Biochemist: The target is protease synthase and sporulation negative regulatory protein PAI 1, from Pseudoalteromonas.

Target sequence: MPNATIRPAVPSDALKLAALSIQVWLDTYAVQGLRQEYAEYALSTFTETYFISLLQQEEISIYIATHQGAIQGYIQANRHSRYHQQDLGFEVERLYVLGRFQGCGIGRRLLSHMVDKLGERYWLYTWVENESNRFYEKLGLALIGKHRFQFHQWEIENNVYHAQGISHTAL

Starting minibinder: NEVMEELERILEKLLEEALEVFRETGVSVLVFRLDARLNGRTYRVEVLVYKEGDGYVVETSIEEVDYFFR

Backbone model:
């Protein structure tokens, strides 16, 4: 576990990022089995081309945890996104760790690495039923709101968390 | 029009919920956001409530956004 190293993603990582994302996304949301709509979304969204495009965007930073060429997880951050036009620091758009490697500290290492690069202030949202809520609560992030969106006939509800860094500020 | 009427109803409901949570939890700032899909487009409805002086401020917005399911 501790043998993984963290480095910036490069275009040659894009296919591995896509495959890993499909596994993690489906494991997170297909809690009652794999519905057609979920299969369609996952396979159409997480593609090699999609990640190549992300890596070309100036505001996006992606770091991977790798061991001997094998990706175990990644973090994707956006430096320019805002929560209701407030500057809360960078947004963690994804913090994905393959299921076999979860609970081994990889997520914390990826997040710490991004904090070292982009600053101590950040925000994110995660599905209310996601096990990651416990992870963020243990890190001491503040629950600052809810983000809901419609996916076909379902409403997906997320908790919004914020890390304040050294000093606490109101939004 | 019918889209704006629905978005206004969503905003009113979201605002009521946000104010209730804000009062109950005592947080200094709270944002509730709903991305609603209407007529093939996605609209982001947001409510921000934050402490200011001895009271609080409410800010709301509705804007069209690209859909993004993480």
């Amino acid at each position: 576990m501790p043998n993984a190293t963290i480095r910036p993603a490069v275009p040659s990582d894009a296919l591995k990022l896509a495959a890993l994302s499909i596994q993690v996304w489906l494991d997170t949301y297909a809690v009652q089995g794999l519905r057609q709509e979920y299969a369609e979304y996952a396979l159409s969204t997480f593609t090699e081309t999609y990640f190549i495009s992300l890596l070309q965007q100036e505001e996006i930073s992606i770091y991977i945890a790798t061991h001997q060429g094998a990706i175990q997880g990644y973090i994707q951050a956006n430096r320019h996104s805002r929560y209701h036009q407030q500057d809360l620091g960078f947004e963690v758009e994804r913090l994905y760790v393959l299921g076999r490697f979860q609970g081994c500290g990889i997520g914390r290492r990826l997040l710490s690495h991004m904090v070292d690069k982009l600053g101590e202030r950040y925000w994110l949202y995660t599905w209310v039923e996601n096990e990651s809520n416990r992870f963020y609560e243990k890190l001491g992030l503040a629950l600052i709101g809810k983000h809901r969106f419609q996916f076909h006939q379902w409403e997906i509800e997320n908790n919004v968390y914020h890390a304040q860094g050294i000093s606490h500020t109101a939004l | 029009n019918e889209v704006m009427e629905e978005l206004e109803r969503i905003l009113e409901k979201l605002l009521e919920e946000a104010l209730e949570v804000f009062r109950e939890t005592g947080v200094s700032v709270l944002v509730f956001r709903l991305d609603a899909r209407l007529n093939g487009r996605t609209y982001r409805v947001e409510v921000l409530v934050y402490k200011e002086g001895d009271g609080y401020v409410v800010e709301t917005s509705i804007e069209e956004v690209d859909y993004f399911f993480r």

Structural biologist: Every structure and binding outcome here is a computed prediction, not a measurement.

Biochemist: The starting design is our template, and the first trial makes the edit Tyr67→Trp. Would this variant lose grip on the target?

Structural biologist: No, its predicted grip stays about the same. Tyr67, in the binder's tail, lies against target Phe149 and Phe151 and hydrogen-bonds to the backbone of Gln150. The variant cannot be placed reliably, so tryptophan's contacts are unknown. The template keeps tyrosine.

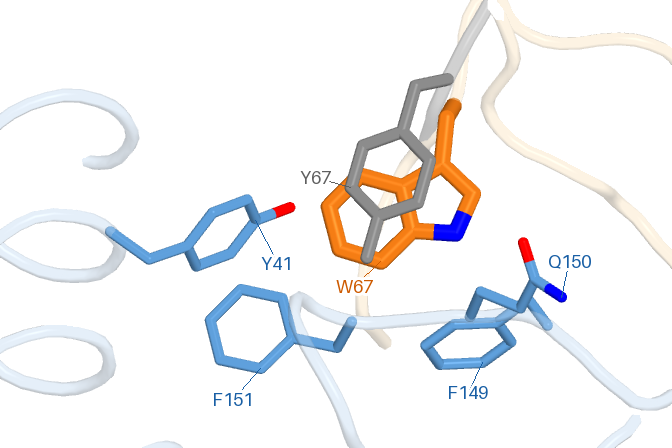
Tyr67→Trp near target Phe149, Gln150 and Phe151, with the old side chain gray, the new one orange and target residues blue. In every panel, a dashed line is a polar contact in that particular model; the text follows the consensus of the predictions, so the two can differ.

Biochemist: How do Ser28→Val and Val31→Asp together affect the bound state?

Structural biologist: The modelled bound state is destabilised, so neither is kept. Binder Ser28, in a loop, has no lasting contact, but Val31 in the first strand rests on target Tyr83 and pairs its backbone with Ile144 and Lys146. Burying a charge there may be costly, though the new pose is uncertain and either edit could contribute.

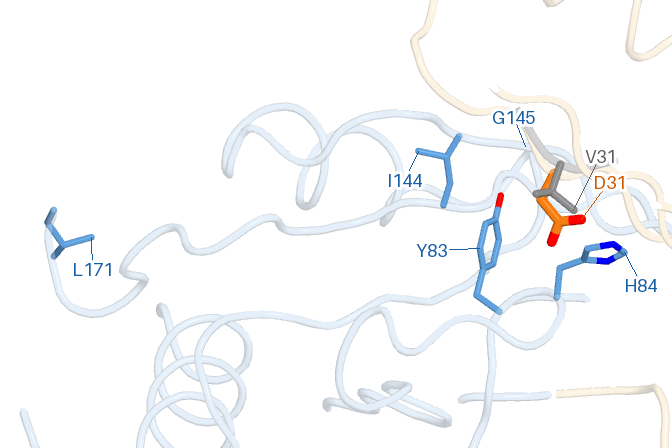
Val31→Asp beside target Tyr83, His84 and Ile144.

Biochemist: What is the effect of Arg37→Ile on binding?

Structural biologist: Favourable: predicted binding improves, and this becomes the template. In the binder's first strand, Arg37 offers only a backbone hydrogen bond to target Gln150. Isoleucine keeps it and also packs against that glutamine. Its branched side chain suits a strand, which may help too.

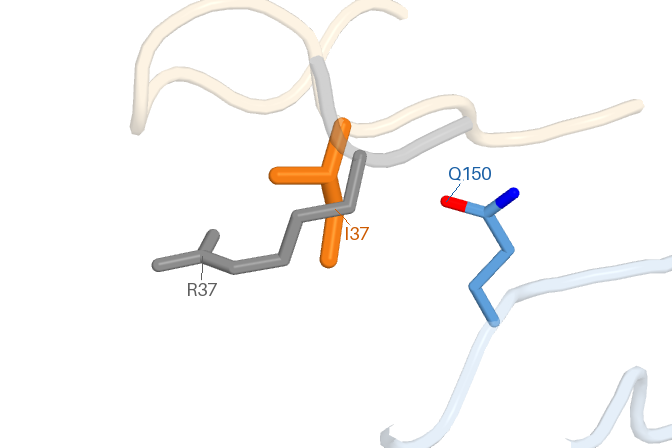
Arg37→Ile beside target Gln150.

Biochemist: Does Asp35→Tyr with Glu59→Gln retain, exceed or fall short of the template's binding?

Structural biologist: It is predicted to fall far short, and is dropped. Binder Asp35 sits against target His147 and Phe149 and pairs with the Arg148 backbone, while Glu59, in the binder's third strand, only grazes target His84. Tyrosine may crowd the paired strands, but with two edits and no dependable pose, that is conjecture.

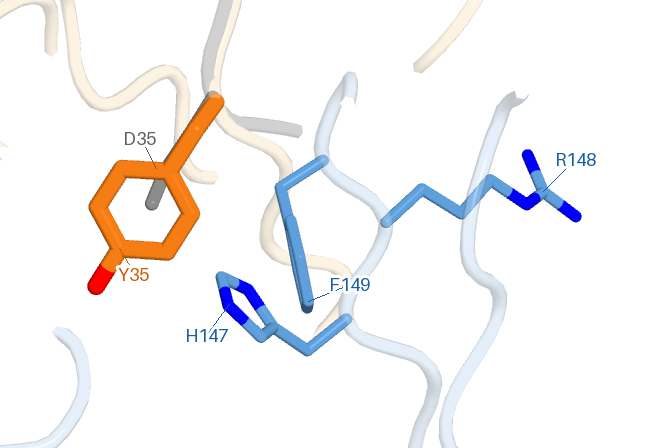
Asp35→Tyr, laid onto the earlier design's pose, with target His147, Arg148 and Phe149.

Biochemist: Does Ser28→Asp strengthen or weaken the complex?

Structural biologist: Neither appreciably, in the prediction. Serine and aspartate alike make no consistent target contact from this binder loop, which probably explains why the charge is tolerated. The template stands.

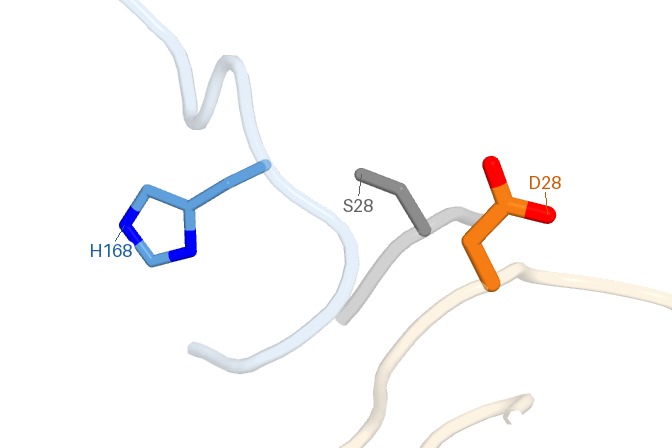
Ser28→Asp with target His168.

Biochemist: If the Glu17→His variant were made, would it lose grip?

Structural biologist: Yes, its grip is expected to loosen greatly. Glu17, on the binder's helix, forms a salt bridge with target Arg148. Histidine has no negative charge to offer, a plausible reason why the variant finds no clear placement. Glutamate stays.

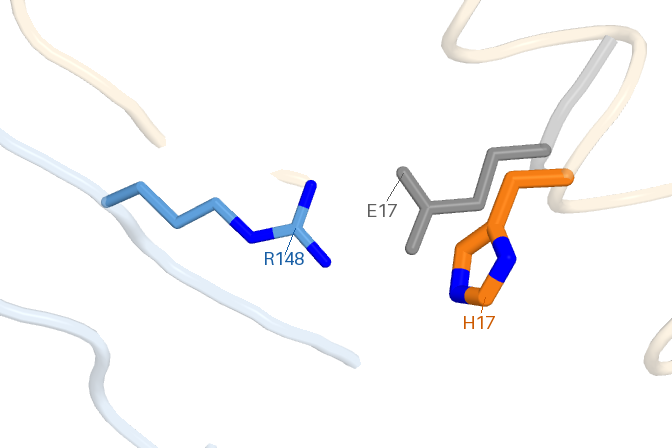
Glu17→His, laid onto the earlier design's pose, with target Arg148.

Biochemist: How would you characterise the impact of Arg44→Thr on the bound state?

Structural biologist: The computed bound state is strongly destabilised, so arginine stays. Arg44, in the binder's second strand, merely brushes target His147, and the variant's pose is unresolved. The contacts do not explain so large a loss.

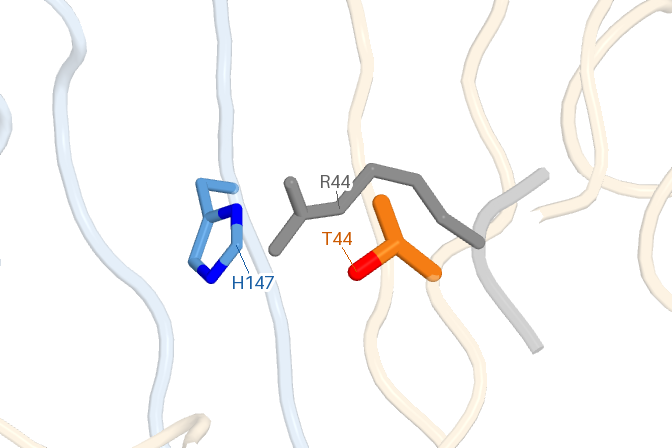
Arg44→Thr near target His147.

Biochemist: Characterise the effect of Arg33→Glu with Asp35→Thr.

Structural biologist: Very unfavourable: predicted binding suffers badly, and both are discarded. Binder Arg33 lies against target Tyr83 and His147 and pairs with the backbones of Lys146 and Arg148; binder Asp35 continues that pairing. No trustworthy pose emerges. Reversing one charge and removing another may unsettle this strand, but the blame cannot be divided.

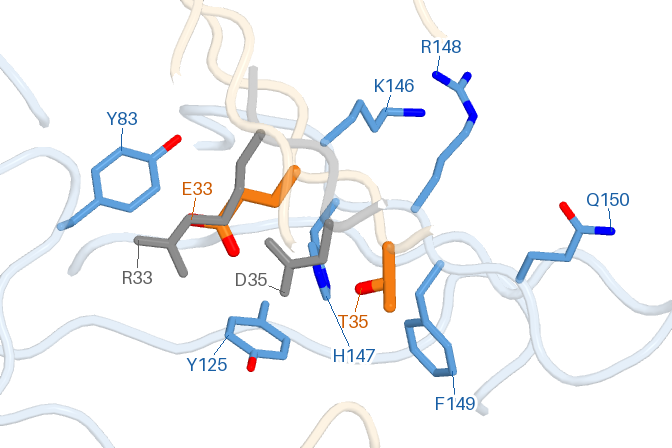
Arg33→Glu and Asp35→Thr with target Tyr83, Lys146, His147, Arg148 and Phe149.

Biochemist: How does Glu46→Asp measure up to the template's binding?

Structural biologist: It far exceeds it in the prediction, and becomes the template. Glu46, in the binder's second strand, touches and hydrogen-bonds to target His84. Aspartate keeps the packing but bonds to that histidine's backbone. The shorter side chain may let the binder seat better: its Val31 now reaches target Val160, although its Arg70 loses a salt bridge to target Glu91.

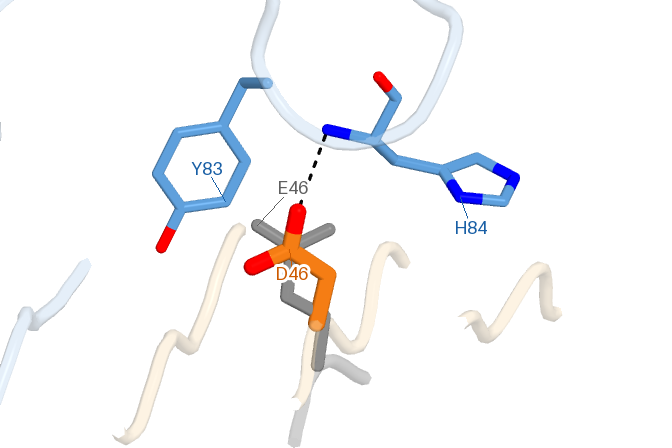
Glu46→Asp beside target Tyr83 and His84.

Biochemist: Do Arg33→Tyr and Glu59→Ser strengthen or weaken the complex?

Structural biologist: They greatly weaken the modelled complex and are left out. In this template, binder Arg33 also hydrogen-bonds to the backbone of target Arg82, and binder Glu59 bonds to and rests on target His84. Both links may be lost, though the variant's placement is too uncertain to tell.

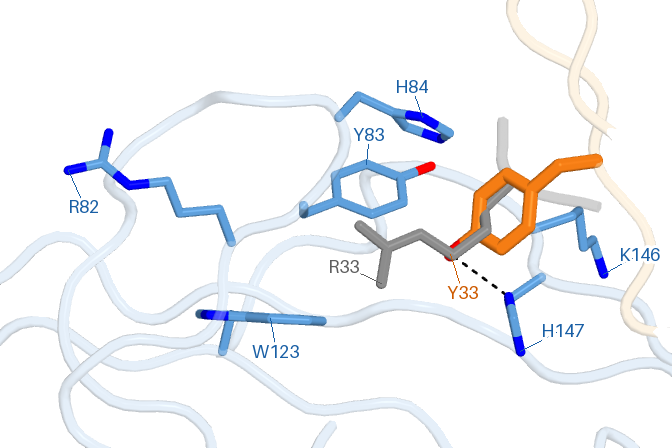
Arg33→Tyr among target Arg82, Tyr83, His84 and His147.

Biochemist: Would the binder lose grip with Arg33→His and Glu59→Met?

Structural biologist: Yes, its predicted grip loosens sharply, and the template is unchanged. Histidine lacks arginine's reach toward target Arg82, and methionine is a poor hydrogen-bond partner for target His84. That explanation is an inference, since the pose is unreliable and neither edit is isolated.

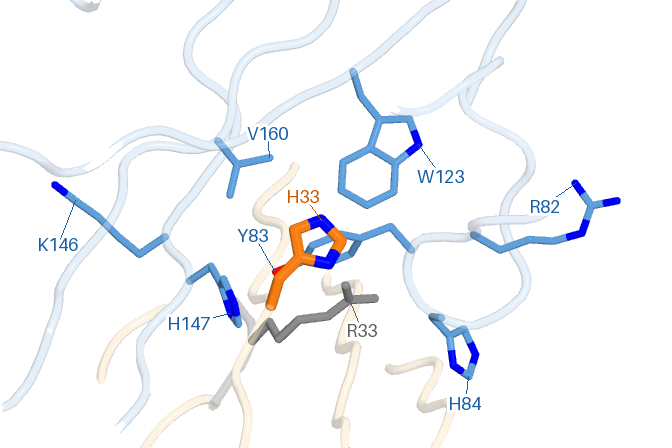
Arg33→His, laid onto the earlier design's pose, with target Arg82, Tyr83 and His147.

Biochemist: What does Val21→Phe do to the bound state?

Structural biologist: Its predicted stability is essentially unaltered, so the template stands. Val21, on the binder's helix, has no regular partner on the target, whereas phenylalanine reaches target Leu143, Ile144 and Gly145. The binder's tail gains some contacts and loses others, and the added packing brings no clear net benefit.

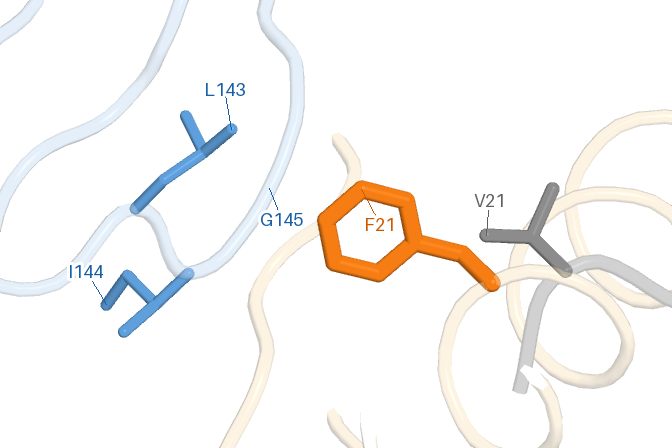
Val21→Phe beside target Leu143, Ile144 and Gly145.

Biochemist: And the effect of Leu30→Ala on binding?

Structural biologist: Neutral: computed binding is about the same, and the template again stands. Leu30, in the binder's first strand, skims target Ile144 and Gly145; alanine skims only Ile144. There seems to be little direct packing to lose.

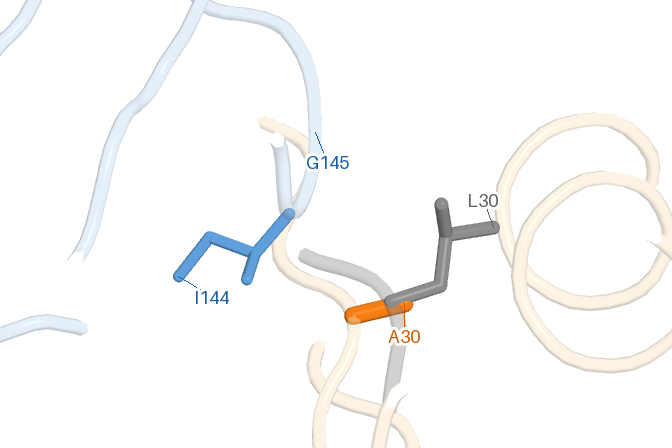
Leu30→Ala near target Ile144 and Gly145.

Biochemist: Does Val31→Ser retain, exceed or fall short of the template's binding?

Structural biologist: It falls far short in the prediction, so valine stays. Binder Val31 nestles among target Tyr83, Ile144 and Val160. Serine preserves the backbone pairing and hydrogen-bonds to target Tyr83 and His84, but gives up packing against Ile144 and Val160. Polar bonds apparently cannot replace the filling of this hydrophobic patch, which also fits the trial containing Val31→Asp.

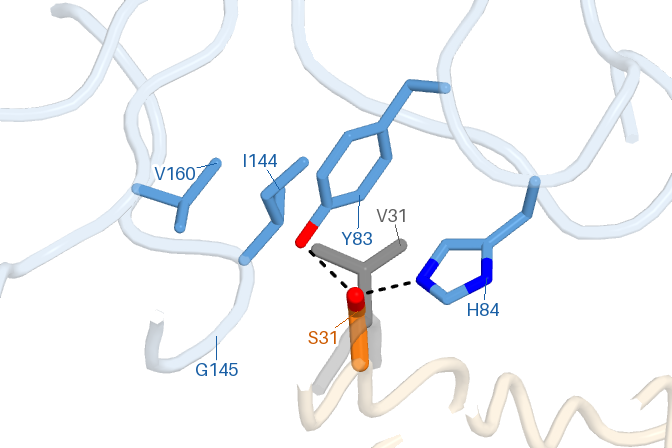
Val31→Ser among target Tyr83, His84, Ile144 and Val160.

Biochemist: Do Val21→Phe and Leu30→Ala together strengthen or weaken the complex?

Structural biologist: They strengthen the predicted complex, and both enter the template. Binder Phe21 again covers target Leu143, Ile144 and Gly145, while binder Ala30 stays at the fringe of that patch. Neither edit helps alone, so perhaps trimming the leucine lets the ring settle more comfortably.

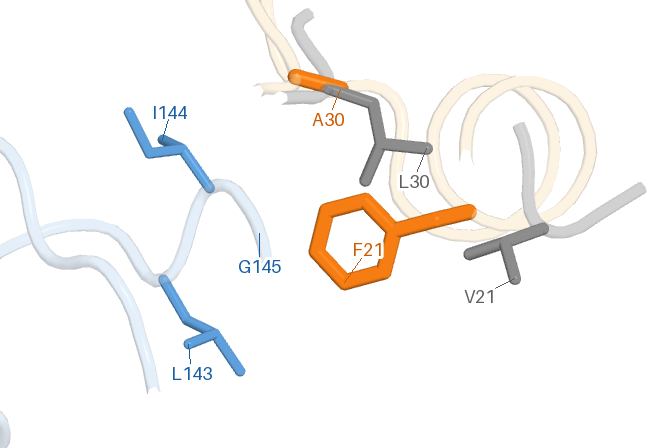
Val21→Phe and Leu30→Ala with target Leu143, Ile144 and Gly145.

Biochemist: Would a variant with Leu48→Val and Arg70→Lys lose grip?

Structural biologist: No, its grip is predicted to tighten, and it becomes the template. In the binder's second strand, Leu48 contacts target Gln86; valine adds Tyr83, and binder Tyr50 now meets Gln86 too. At the binder's tip, lysine gives up arginine's salt bridge to target Glu91, but still lies against Glu93 and Tyr125, bonding to both backbones, while its own backbone bonds to target Trp25. Either edit, or both, could supply the gain.

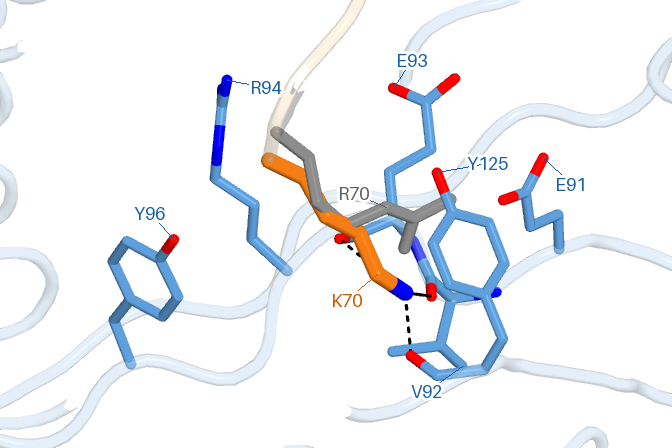
Arg70→Lys among target Glu91, Val92, Glu93 and Tyr125.

Biochemist: How do Ala30→Leu and Phe69→Leu affect the bound state?

Structural biologist: The modelled bound state is severely destabilised, and neither is kept. Binder Phe69 occupies an aromatic pocket of target Trp25, Tyr29, Tyr41, Phe149 and Phe151. Leucine gains target Ile156 but loses Tyr29 and Phe151, suggesting a poorer fit. Binder Leu30, like alanine, hardly meets target Ile144, yet it undoes the favourable combination with binder Phe21 and may share the blame.

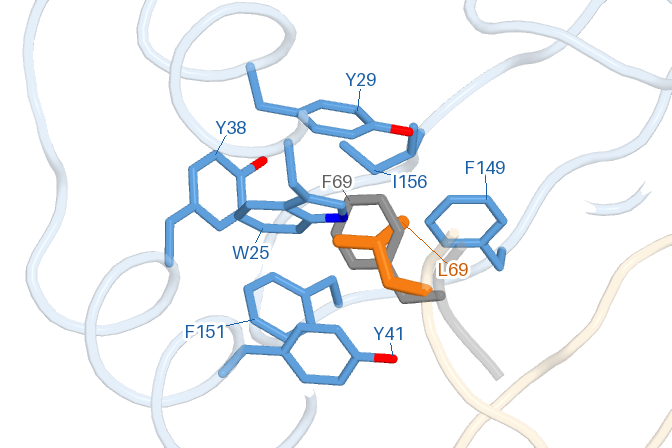
Phe69→Leu among target Trp25, Tyr29, Tyr41, Phe149, Phe151 and Ile156.

Biochemist: Characterise the effect of Phe32→Val with Ala36→Tyr.

Structural biologist: Neutral: predicted binding hardly changes, and the template stands. Both lie in the binder's first strand. Phe32 rests on target Gly145 and Lys146, whereas valine only brushes Lys146 and Arg148. Tyrosine turns alanine's glancing contact with target Gln150 into packing, so a loss and a gain may cancel.

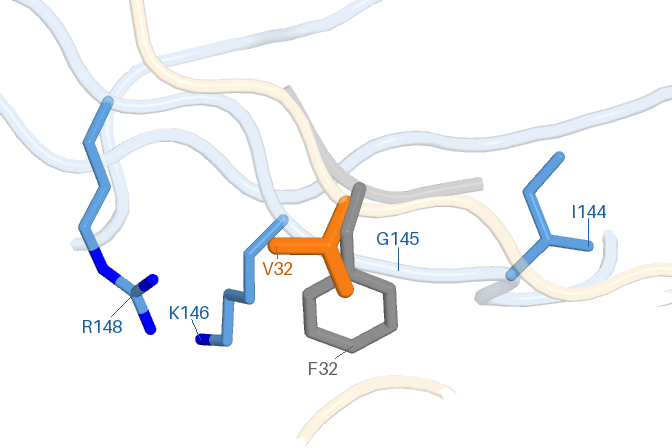
Phe32→Val near target Gly145, Lys146 and Arg148.

Biochemist: Which design ranks best overall?

Structural biologist: The one carrying Val21→Phe, Leu30→Ala, Arg37→Ile, Glu46→Asp, Leu48→Val and Arg70→Lys. It is predicted to bind far better than the start, with a confidently modelled interface.

Its sequence: NEVMEELERILEKLLEEALEFFRETGVSVAVFRLDAILNGRTYRVDVVVYKEGDGYVVETSIEEVDYFFK

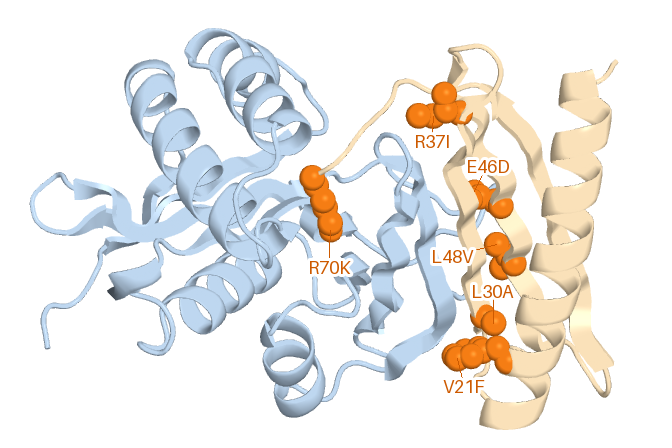
The whole final complex, with the target pale blue, the binder pale orange and side chains that differ from the start as orange spheres.

Biochemist: What does this target want from a binder?

Structural biologist: The predictions favour a strand that pairs, through binder positions 31, 33 and 35, with the backbone of target Ile144, Lys146 and Arg148. On the binder, they favour hydrophobic valine at 31 and isoleucine at 37, with Arg33 and Asp35 retained, although those two are only changed in double edits. Acidic side chains suit position 17, facing target Arg148, and position 46, where the shorter aspartate meets the backbone of target His84.

They also favour an aromatic ring at binder position 21 combined with a small residue at 30, Val48 together with Lys70, and Phe69 in the target's aromatic pocket. They argue against making position 31 polar, removing the charge at 17, or assuming that a lightly contacting binder residue such as Arg44 is free to change.